# Mutating a minibinder against YycN

The target was YycN, a putative N-acetyltransferase from Bacillales.

Target sequence: MVTLQPMNDSAFQAYIATALPEYANEHVKSGDWAKEEAMEKADMQFKQLLPEGIRTKGHYLFSLVHNDQKIGMLWVKLTETAHDQSAFIYDIKVDEAYQGQGLGKATMTALDSFARSKGIKTIKLHVFAHNTRALSLYKKMNYQITDYYMMKKV

Starting binder: MTYEEYLAKRAELIAWFKEYQASGKEEIDILKGNAFILLLDGAIEYYEKNGPQSEEEERLYKENKEYYDQASAAVDRYSHKNFKF

The predicted pose of the binder on its target:
């Protein structure tokens, strides 16, 4: 069983400390940002999404807990408007040491329960095509593909 | 903030949002979008707790809910496409 434990300030800062440089480095590799500006731009963009940090309305950042151990994290945004009761998964990770133990499925099951408790009707996400393990899990959890984003070298 | 300050800020953000919608652009200023959503959410919460006290307040309350839905959808749509972790 996996429990969704709201991140405290310490857990949130630890998450941001690794997530920001990873996000910045990806934009440097793609050529979007100069290396000298990358961290400042990444910080600005995270503040755009989370202007009040872990207290930002509609955003839920969890530590995943199994047998009293933190095994990963989940970041989900709930949209609760008159015409849209949906959740979007921004980030989900099960730490490598805990993979292969059914904890991915247990995490998705806990998310389903949380979403239902909030009146959420759909859960959405993006997954990279090369992430075949995650794609298999989402298909097993009855996610349906809605779009393909495709490219071709000429 | 005073009621007059609220109305002035509301009018400013509505004008910005209408210009954004008319532009047809996908990209939205997330900071302004979130500021608009927060302003509207606070006002909606106030009227749901206290009730609108006039025909004008009832109109504002209904308009705020419509703008809240529209702005939320626009911010979410852009964010889901452009902030991938």
């Amino acid at each position: 069983m996996v429990t969704l434990q709201p991140m405290n300030d310490s857990a949130f800062q630890a998450y941001i400390a690794t997530a920001l440089p990873e996000y910045a480095n990806e934009h440097v590799k793609s050529g979007d940002w100069a290396k000298e500006e990358a961290m400042e731009k990444a910080d600005m963009q995270f503040k755009q999404l989370l202007p009040e940090g872990i207290r930002t309305k509609g955003h839920y950042l969890f530590s995943l807990v199994h047998n009293d151990q933190k095994i990963g994290m989940l970041w989900v945004k709930l949209t609760e408007t008159a015409h849209d009761q949906s959740a979007f998964i921004y980030d989900i990770k099960v730490d490598e040491a805990y993979q292969g133990q059914g904890l991915g499925k247990a995490t998705m099951t806990a998310l389903d329960s949380f979403a239902r408790s909030k009146g959420i009707k759909t859960i959405k996400l993006h997954v990279f095509a090369h992430n075949t393990r995650a794609l298999s899990l989402y298909k097993k959890m009855n996610y349906q593909i809605t779009d393909y984003y495709m490219m071709k070298k000429v | 903030m005073t009621y007059e300050e609220y109305l002035a800020k509301r009018a400013e953000l509505i004008a910005w949002f209408k210009e954004y919608q008319a532009s047809g652009k996908e990209e939205i200023d997330i900071l302004k979008g979130n500021a608009f959503i927060l302003l509207l959410d606070g006002a909606i919460e106030y009227y749901e707790k206290n009730g609108p006290q006039s025909e004008e307040e009832e109109r504002l309350y209904k308009e705020n809910k419509e703008y809240y839905d529209q702005a939320s959808a626009a911010v979410d749509r852009y964010s889901h496409k452009n902030f991938k972790f």

All structures and binding outcomes here were predicted, with no experimental measurements behind them.

## 1. H80F/F85L

In the starting design, the first template, His80 on helix 3 touched target Phe88, while the terminal Phe85 nestled among target Tyr23, Phe46, Leu49, Trp75, Tyr90 and Asp91. When introduced together, H80F/F85L impaired predicted binding. The mutant could not be placed reliably, and neither mutation could be singled out.

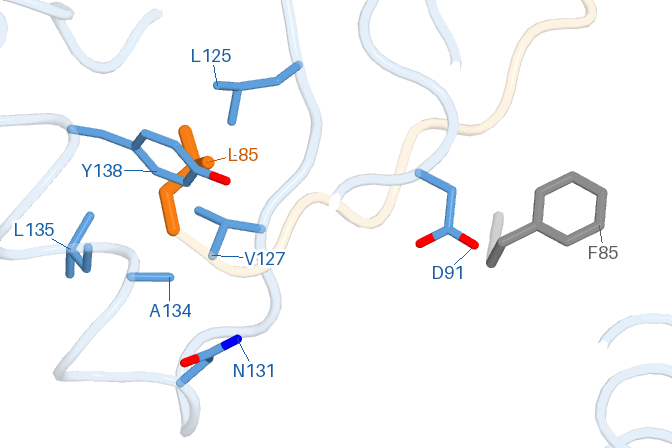
F85L overlaid on the template's pose, with the old side chain gray, the new one orange and target residues, including Asp91 and Leu125, blue. Dashes in these pictures mark polar contacts in a single prediction; the text follows the consensus of the predictions, so the two can differ.

## 2. F85I

F85I removed the binder's terminal ring from that largely aromatic pocket. Following this mutation, the modelled complex was about equally stable. Its geometry was uncertain, so isoleucine could not be assumed to fill the pocket, and the template kept Phe85.

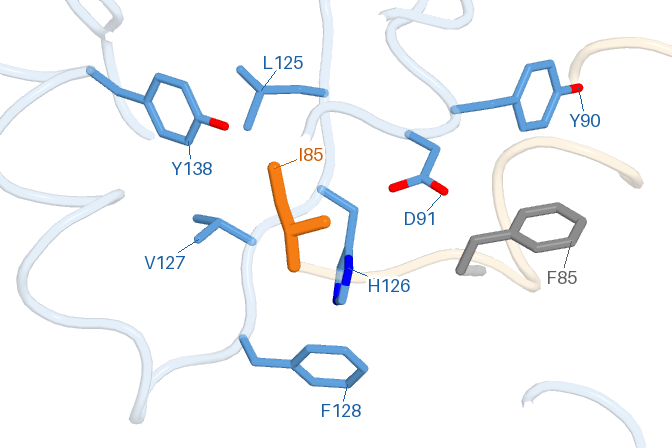
F85I overlaid on the template's pose, near target Tyr90, Asp91 and Phe128.

## 3. H80L

H80L replaced only the imidazole lying against target Phe88. Due to this mutation, the predicted interaction was undermined. No dependable structure emerged, but histidine's flat shape or polarity may have mattered.

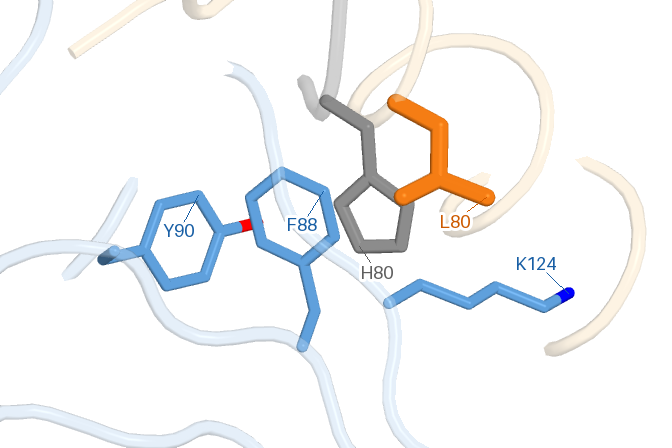
H80L with target Phe88, Tyr90 and Lys124.

## 4. D41Y

Binder Asp41, on helix 2, formed a salt bridge with target Lys57. Introducing D41Y improved predicted binding, and this mutant became the template. The tyrosine packed against the same lysine, and binder Asp69 gained a hydrogen bond to the backbone of target Ala82. Covering lysine's hydrocarbon stem with a ring may have been worth more than a charge pair competing with water.

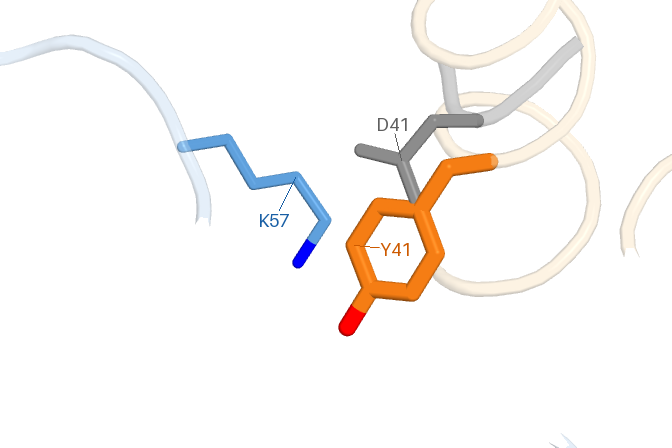
D41Y with target Lys57.

## 5. L31E/K84F

Binder Leu31, on helix 2, touched target Gln48, and Lys84 in the binder's tail lay against target His126 and Phe128. Following L31E/K84F, the modelled complex was far less stable. With no trustworthy pose, the cost of adding a carboxylate could not be separated from that of losing the lysine.

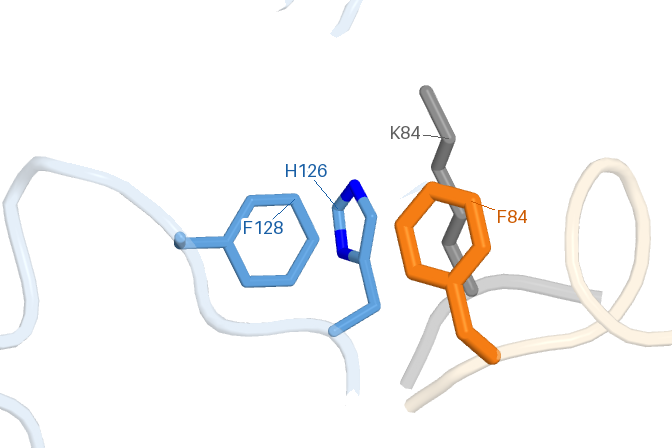
K84F with target His126 and Phe128.

## 6. L38W/H80W

Tryptophans replaced binder Leu38, on helix 2 against target Lys57, and binder His80, against target Phe88. Due to this pair, the predicted interaction was severely undermined. The mutant had no convincing placement; perhaps one or both indoles were too bulky.

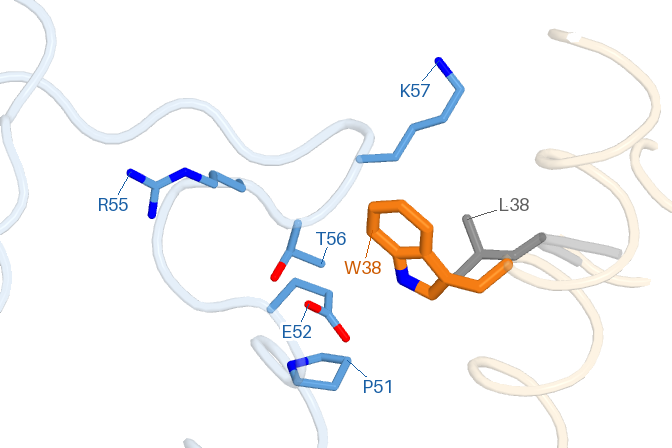
L38W with target Pro51, Glu52 and Lys57.

## 7. I30Q

Binder Ile30, on helix 2, rested against target Gln48. When introduced into the template, I30Q impaired predicted binding. Glutamine kept that contact, and binder Tyr68 gained a hydrogen bond to target Lys57, but binder Asp69 lost its bond to target Ala82. These distant changes suggested that the polar replacement subtly shifted how the binder sat.

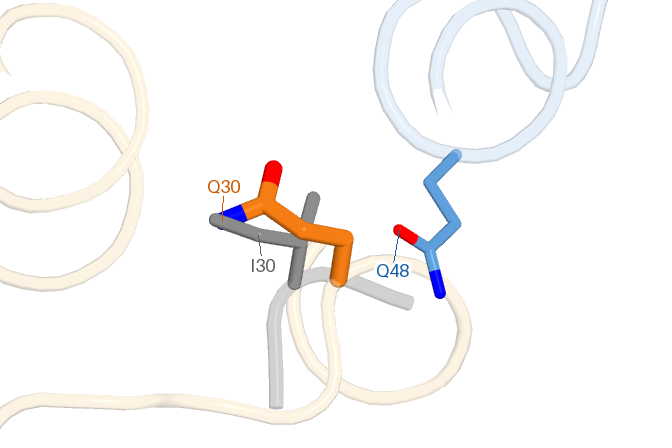
I30Q with target Gln48.

## 8. H80Y/K84M

This pair enlarged the binder's ring beside target Phe88 and removed its positive charge beside target His126 and Phe128. Following H80Y/K84M, the computed complex was much less stable. No reliable contacts were available to explain why.

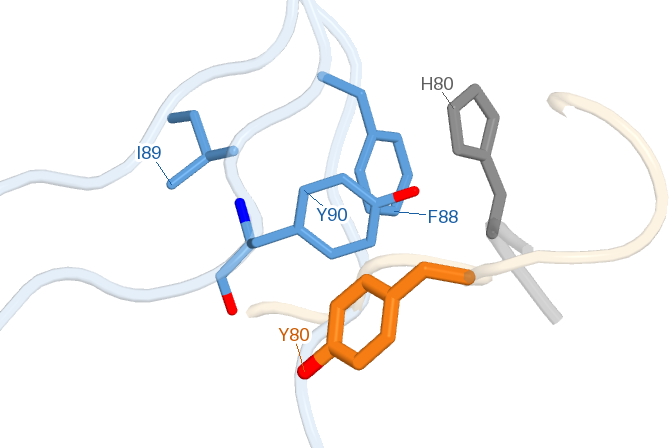
H80Y overlaid on the template's pose, near target Phe88, Ile89 and Tyr90.

## 9. N34Y/F85W

Binder Asn34, on helix 2, hydrogen-bonded to the backbone of target Gln48, while binder Phe85 occupied the aromatic pocket. N34Y/F85W undermined the predicted interaction. The tyrosine traded that bond for one to target His59 and, like binder Leu31, now touched target Pro51. The tryptophan reached target Ala19 but lost target Leu49, Trp75 and Tyr90, suggesting a poorer fit, although either mutation could have been responsible.

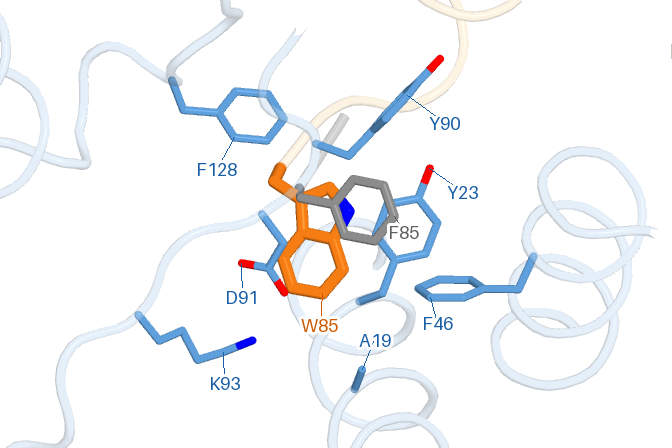
F85W with target Ala19, Tyr23, Phe46 and Asp91.

## 10. S72E/K84E

Binder Ser72, on helix 3, grazed target Thr81, and binder Lys84 lay against target His126 and Phe128. Introducing glutamate at both positions greatly impaired predicted binding. The pose was unresolved, though added negative charge might have suited a site containing target Asp84 and Asp91 poorly.

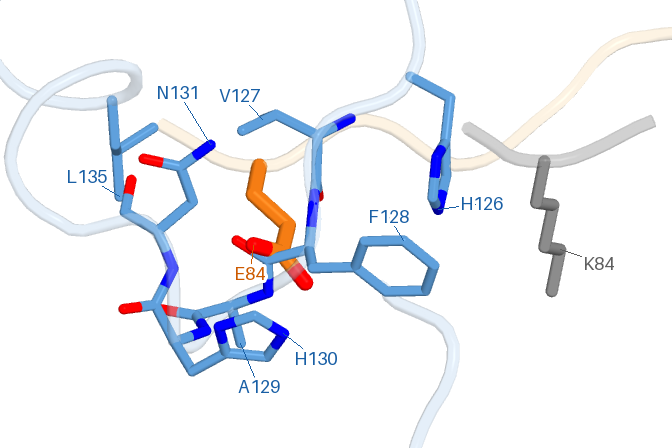
K84E overlaid on the template's pose, near target His126, Phe128 and His130.

## 11. A73L

Binder Ala73, on helix 3, had no consistent target contact. Following A73L, the modelled complex was about as stable as before, so the template stood. Leucine reached target Asp84, binder Asp69 replaced binder Tyr68 against target Thr81, and binder Asp76 no longer sat close to the like-charged target Asp84. The gains and losses apparently balanced.

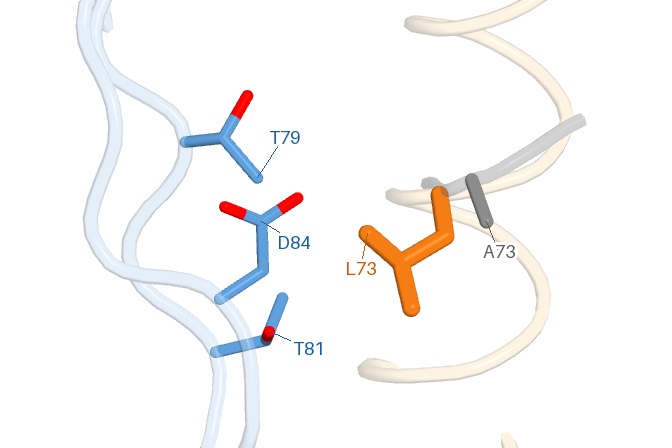
A73L with target Thr79, Thr81 and Asp84.

## 12. H80M/K84R

Methionine replaced the binder's histidine against target Phe88, and arginine replaced its lysine against target His126 and Phe128. Due to H80M/K84R, the predicted interaction was greatly weakened, leaving no credible pose. Preserving the positive charge was evidently insufficient when the histidine also changed.

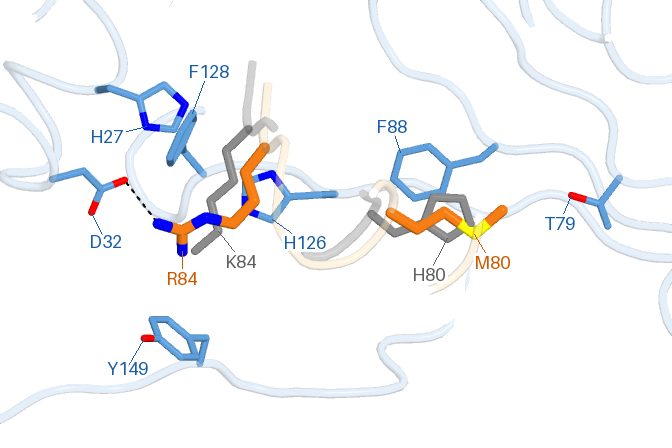
H80M/K84R with target His27, Phe88, His126 and Phe128.

## 13. L31H/K84Q

Binder Leu31 met target Gln48, and binder Lys84 met target His126 and Phe128. When introduced together, L31H/K84Q impaired predicted binding. The histidine found no lasting partner, the glutamine kept only target His126, and binder Asp69 lost its bond to target Ala82. Binder Phe83 gained contacts with target Tyr23, Phe46 and Trp75, apparently too little compensation.

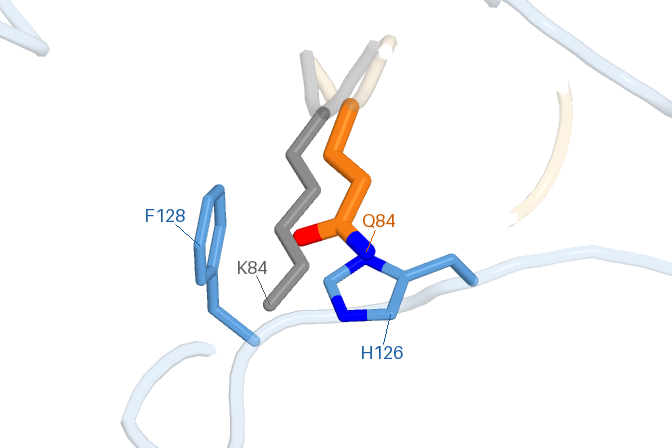
K84Q with target His126 and Phe128.

## 14. N82A/K84I

Binder Asn82, ending helix 3, brushed target Tyr23 and Gln45, while binder Lys84 spanned target His126 and Phe128. Following N82A/K84I, the computed complex was less stable. The alanine's backbone hydrogen-bonded to target Tyr23, but the isoleucine retained only target Phe128. Its shorter, branched chain may have lacked the necessary reach, though its effect was not isolated.

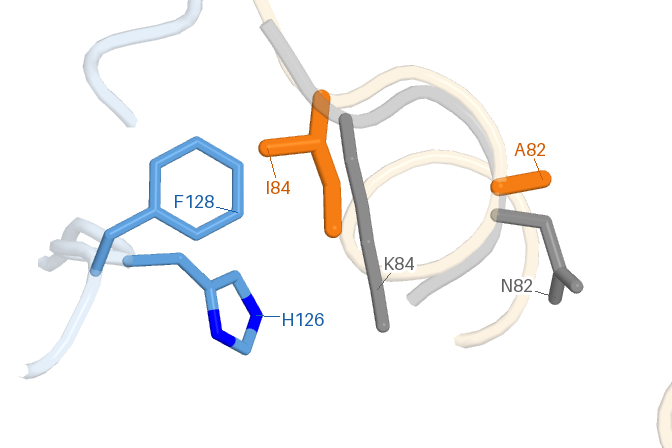
N82A/K84I with target His126 and Phe128.

## 15. Y68N/D76T

On binder helix 3, Tyr68 touched target Thr81. Binder Asp76 formed a salt bridge with target Lys77 and a hydrogen bond with target Thr79, while lying near the like-charged target Asp84. Due to Y68N/D76T, the predicted interaction was severely undermined. No pose was dependable, but losing the salt bridge, the ring's packing or both was a plausible cause.

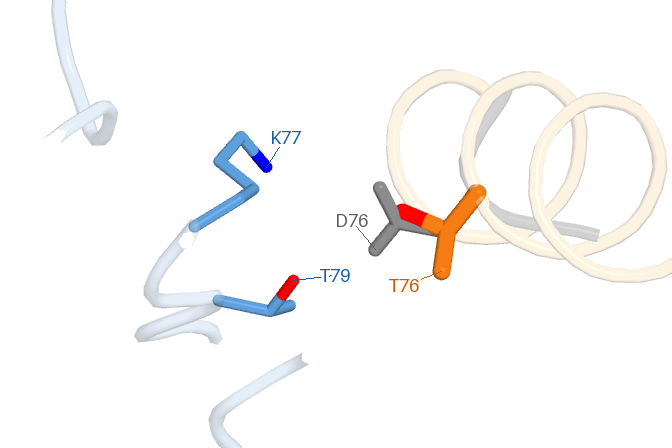
D76T overlaid on the template's pose, near target Lys77 and Thr79.

## 16. D69I/H80I

Binder Asp69, on helix 3, hydrogen-bonded to the target's His83 and Ala82 backbone, and binder His80 touched target Phe88. Introducing both isoleucines impaired predicted binding. The binder adopted a different pose: its Ile69 had no steady partner, while its Ile80 met target Tyr23, Phe46, Trp75 and Asp91 and made a backbone-to-backbone hydrogen bond with target Tyr90. This new packing seemingly did not repay the loss of the original arrangement.

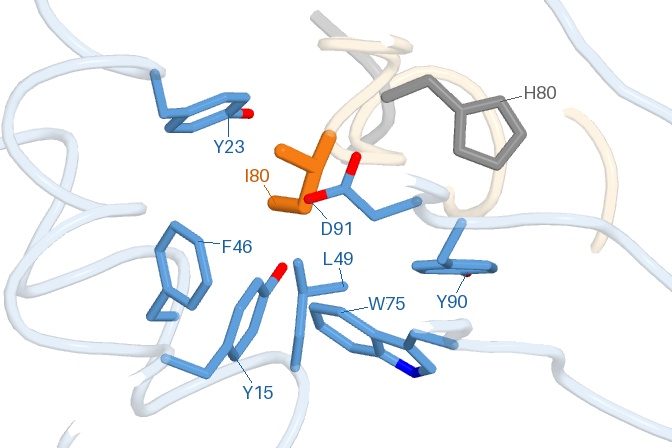
H80I with the old binder overlaid on the new pose, near target Tyr23, Phe46, Trp75 and Tyr90.

## 17. A73L/N82K

Binder Ala73 still lacked a steady partner, and binder Asn82 only skimmed target Tyr23 and Gln45. Following A73L/N82K, the modelled complex was more stable, and this mutant became the template. The leucine packed against target Thr81 and Asp84, while the lysine lightly touched target Tyr23, Gln45 and Gln48. The shifts around binder Asp69 and Asp76 in mutant 11 recurred, and binder Tyr68 left target Thr81 to hydrogen-bond with target Lys57. Since A73L alone had been neutral, N82K or the combination probably mattered, though the lysine's faint contacts did not explain how.

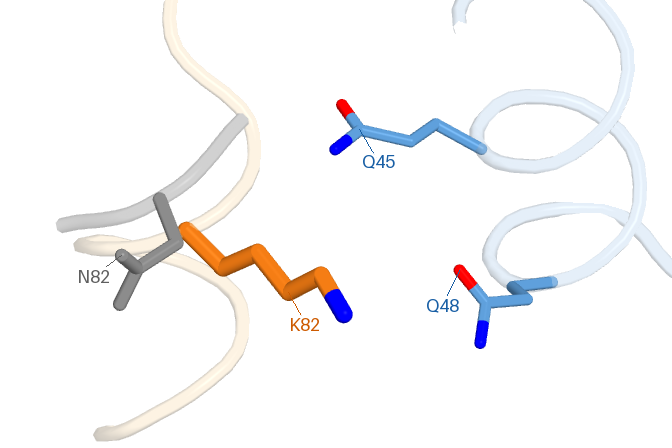
N82K with target Gln45 and Gln48.

## 18. L38N/S72T

In this template, Leu38 made only glancing contact with target Lys57, as did binder Ser72 with target Thr81. Due to L38N/S72T, the predicted interaction was reinforced, and both mutations were kept. The threonine packed against target Thr81, binder Tyr68 settled against target Lys57, and the asparagine just brushed target Glu52 and Lys57. Threonine's extra methyl may have filled a gap, and asparagine may have suited its charged neighbours; neither was tested alone.

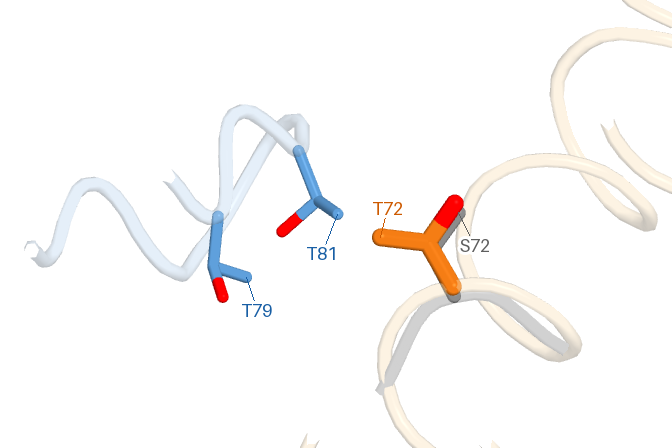
S72T with target Thr79 and Thr81.

## The final design and what YycN wanted

Mutant 18 was the best overall, carrying L38N/D41Y/S72T/A73L/N82K. It was predicted to bind far better than the starting design, with a confidently modelled interface.

Final binder: MTYEEYLAKRAELIAWFKEYQASGKEEIDILKGNAFINLLYGAIEYYEKNGPQSEEEERLYKENKEYYDQATLAVDRYSHKKFKF

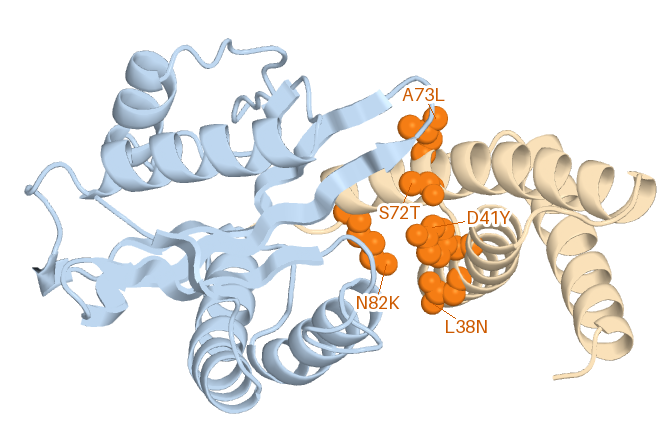
The final complex, with the target pale blue, the binder pale orange and the mutated side chains as orange spheres.

The predictions favored keeping the binder's C-terminal contacts: Phe85 in the target's aromatic pocket, Phe83 against target Gln45, Gln48 and Leu49, and His80 against target Phe88. Binder Lys84 also stayed, packing against target His126 with a backbone hydrogen bond to target His27.

On helix 3, they favored acidic side chains at binder 76, for target Lys77 and Thr79, and at binder 69, for the target's Ala82 backbone. Between them, threonine at 72 and leucine at 73 covered target Thr81. Tyrosines at binder 41 and 68 suited target Lys57, with D41Y the only gain traced to a single mutation. Hydrophobic residues suited binder 30 and 31, near target Gln48.

The predictions argued against replacing binder His80 with hydrophobic or larger aromatic residues, or binder Ile30 with glutamine. Changes to binder Lys84, Asp69 or Asp76, and tryptophan at 85, also accompanied weaker predicted binding, though that evidence came only from paired mutations.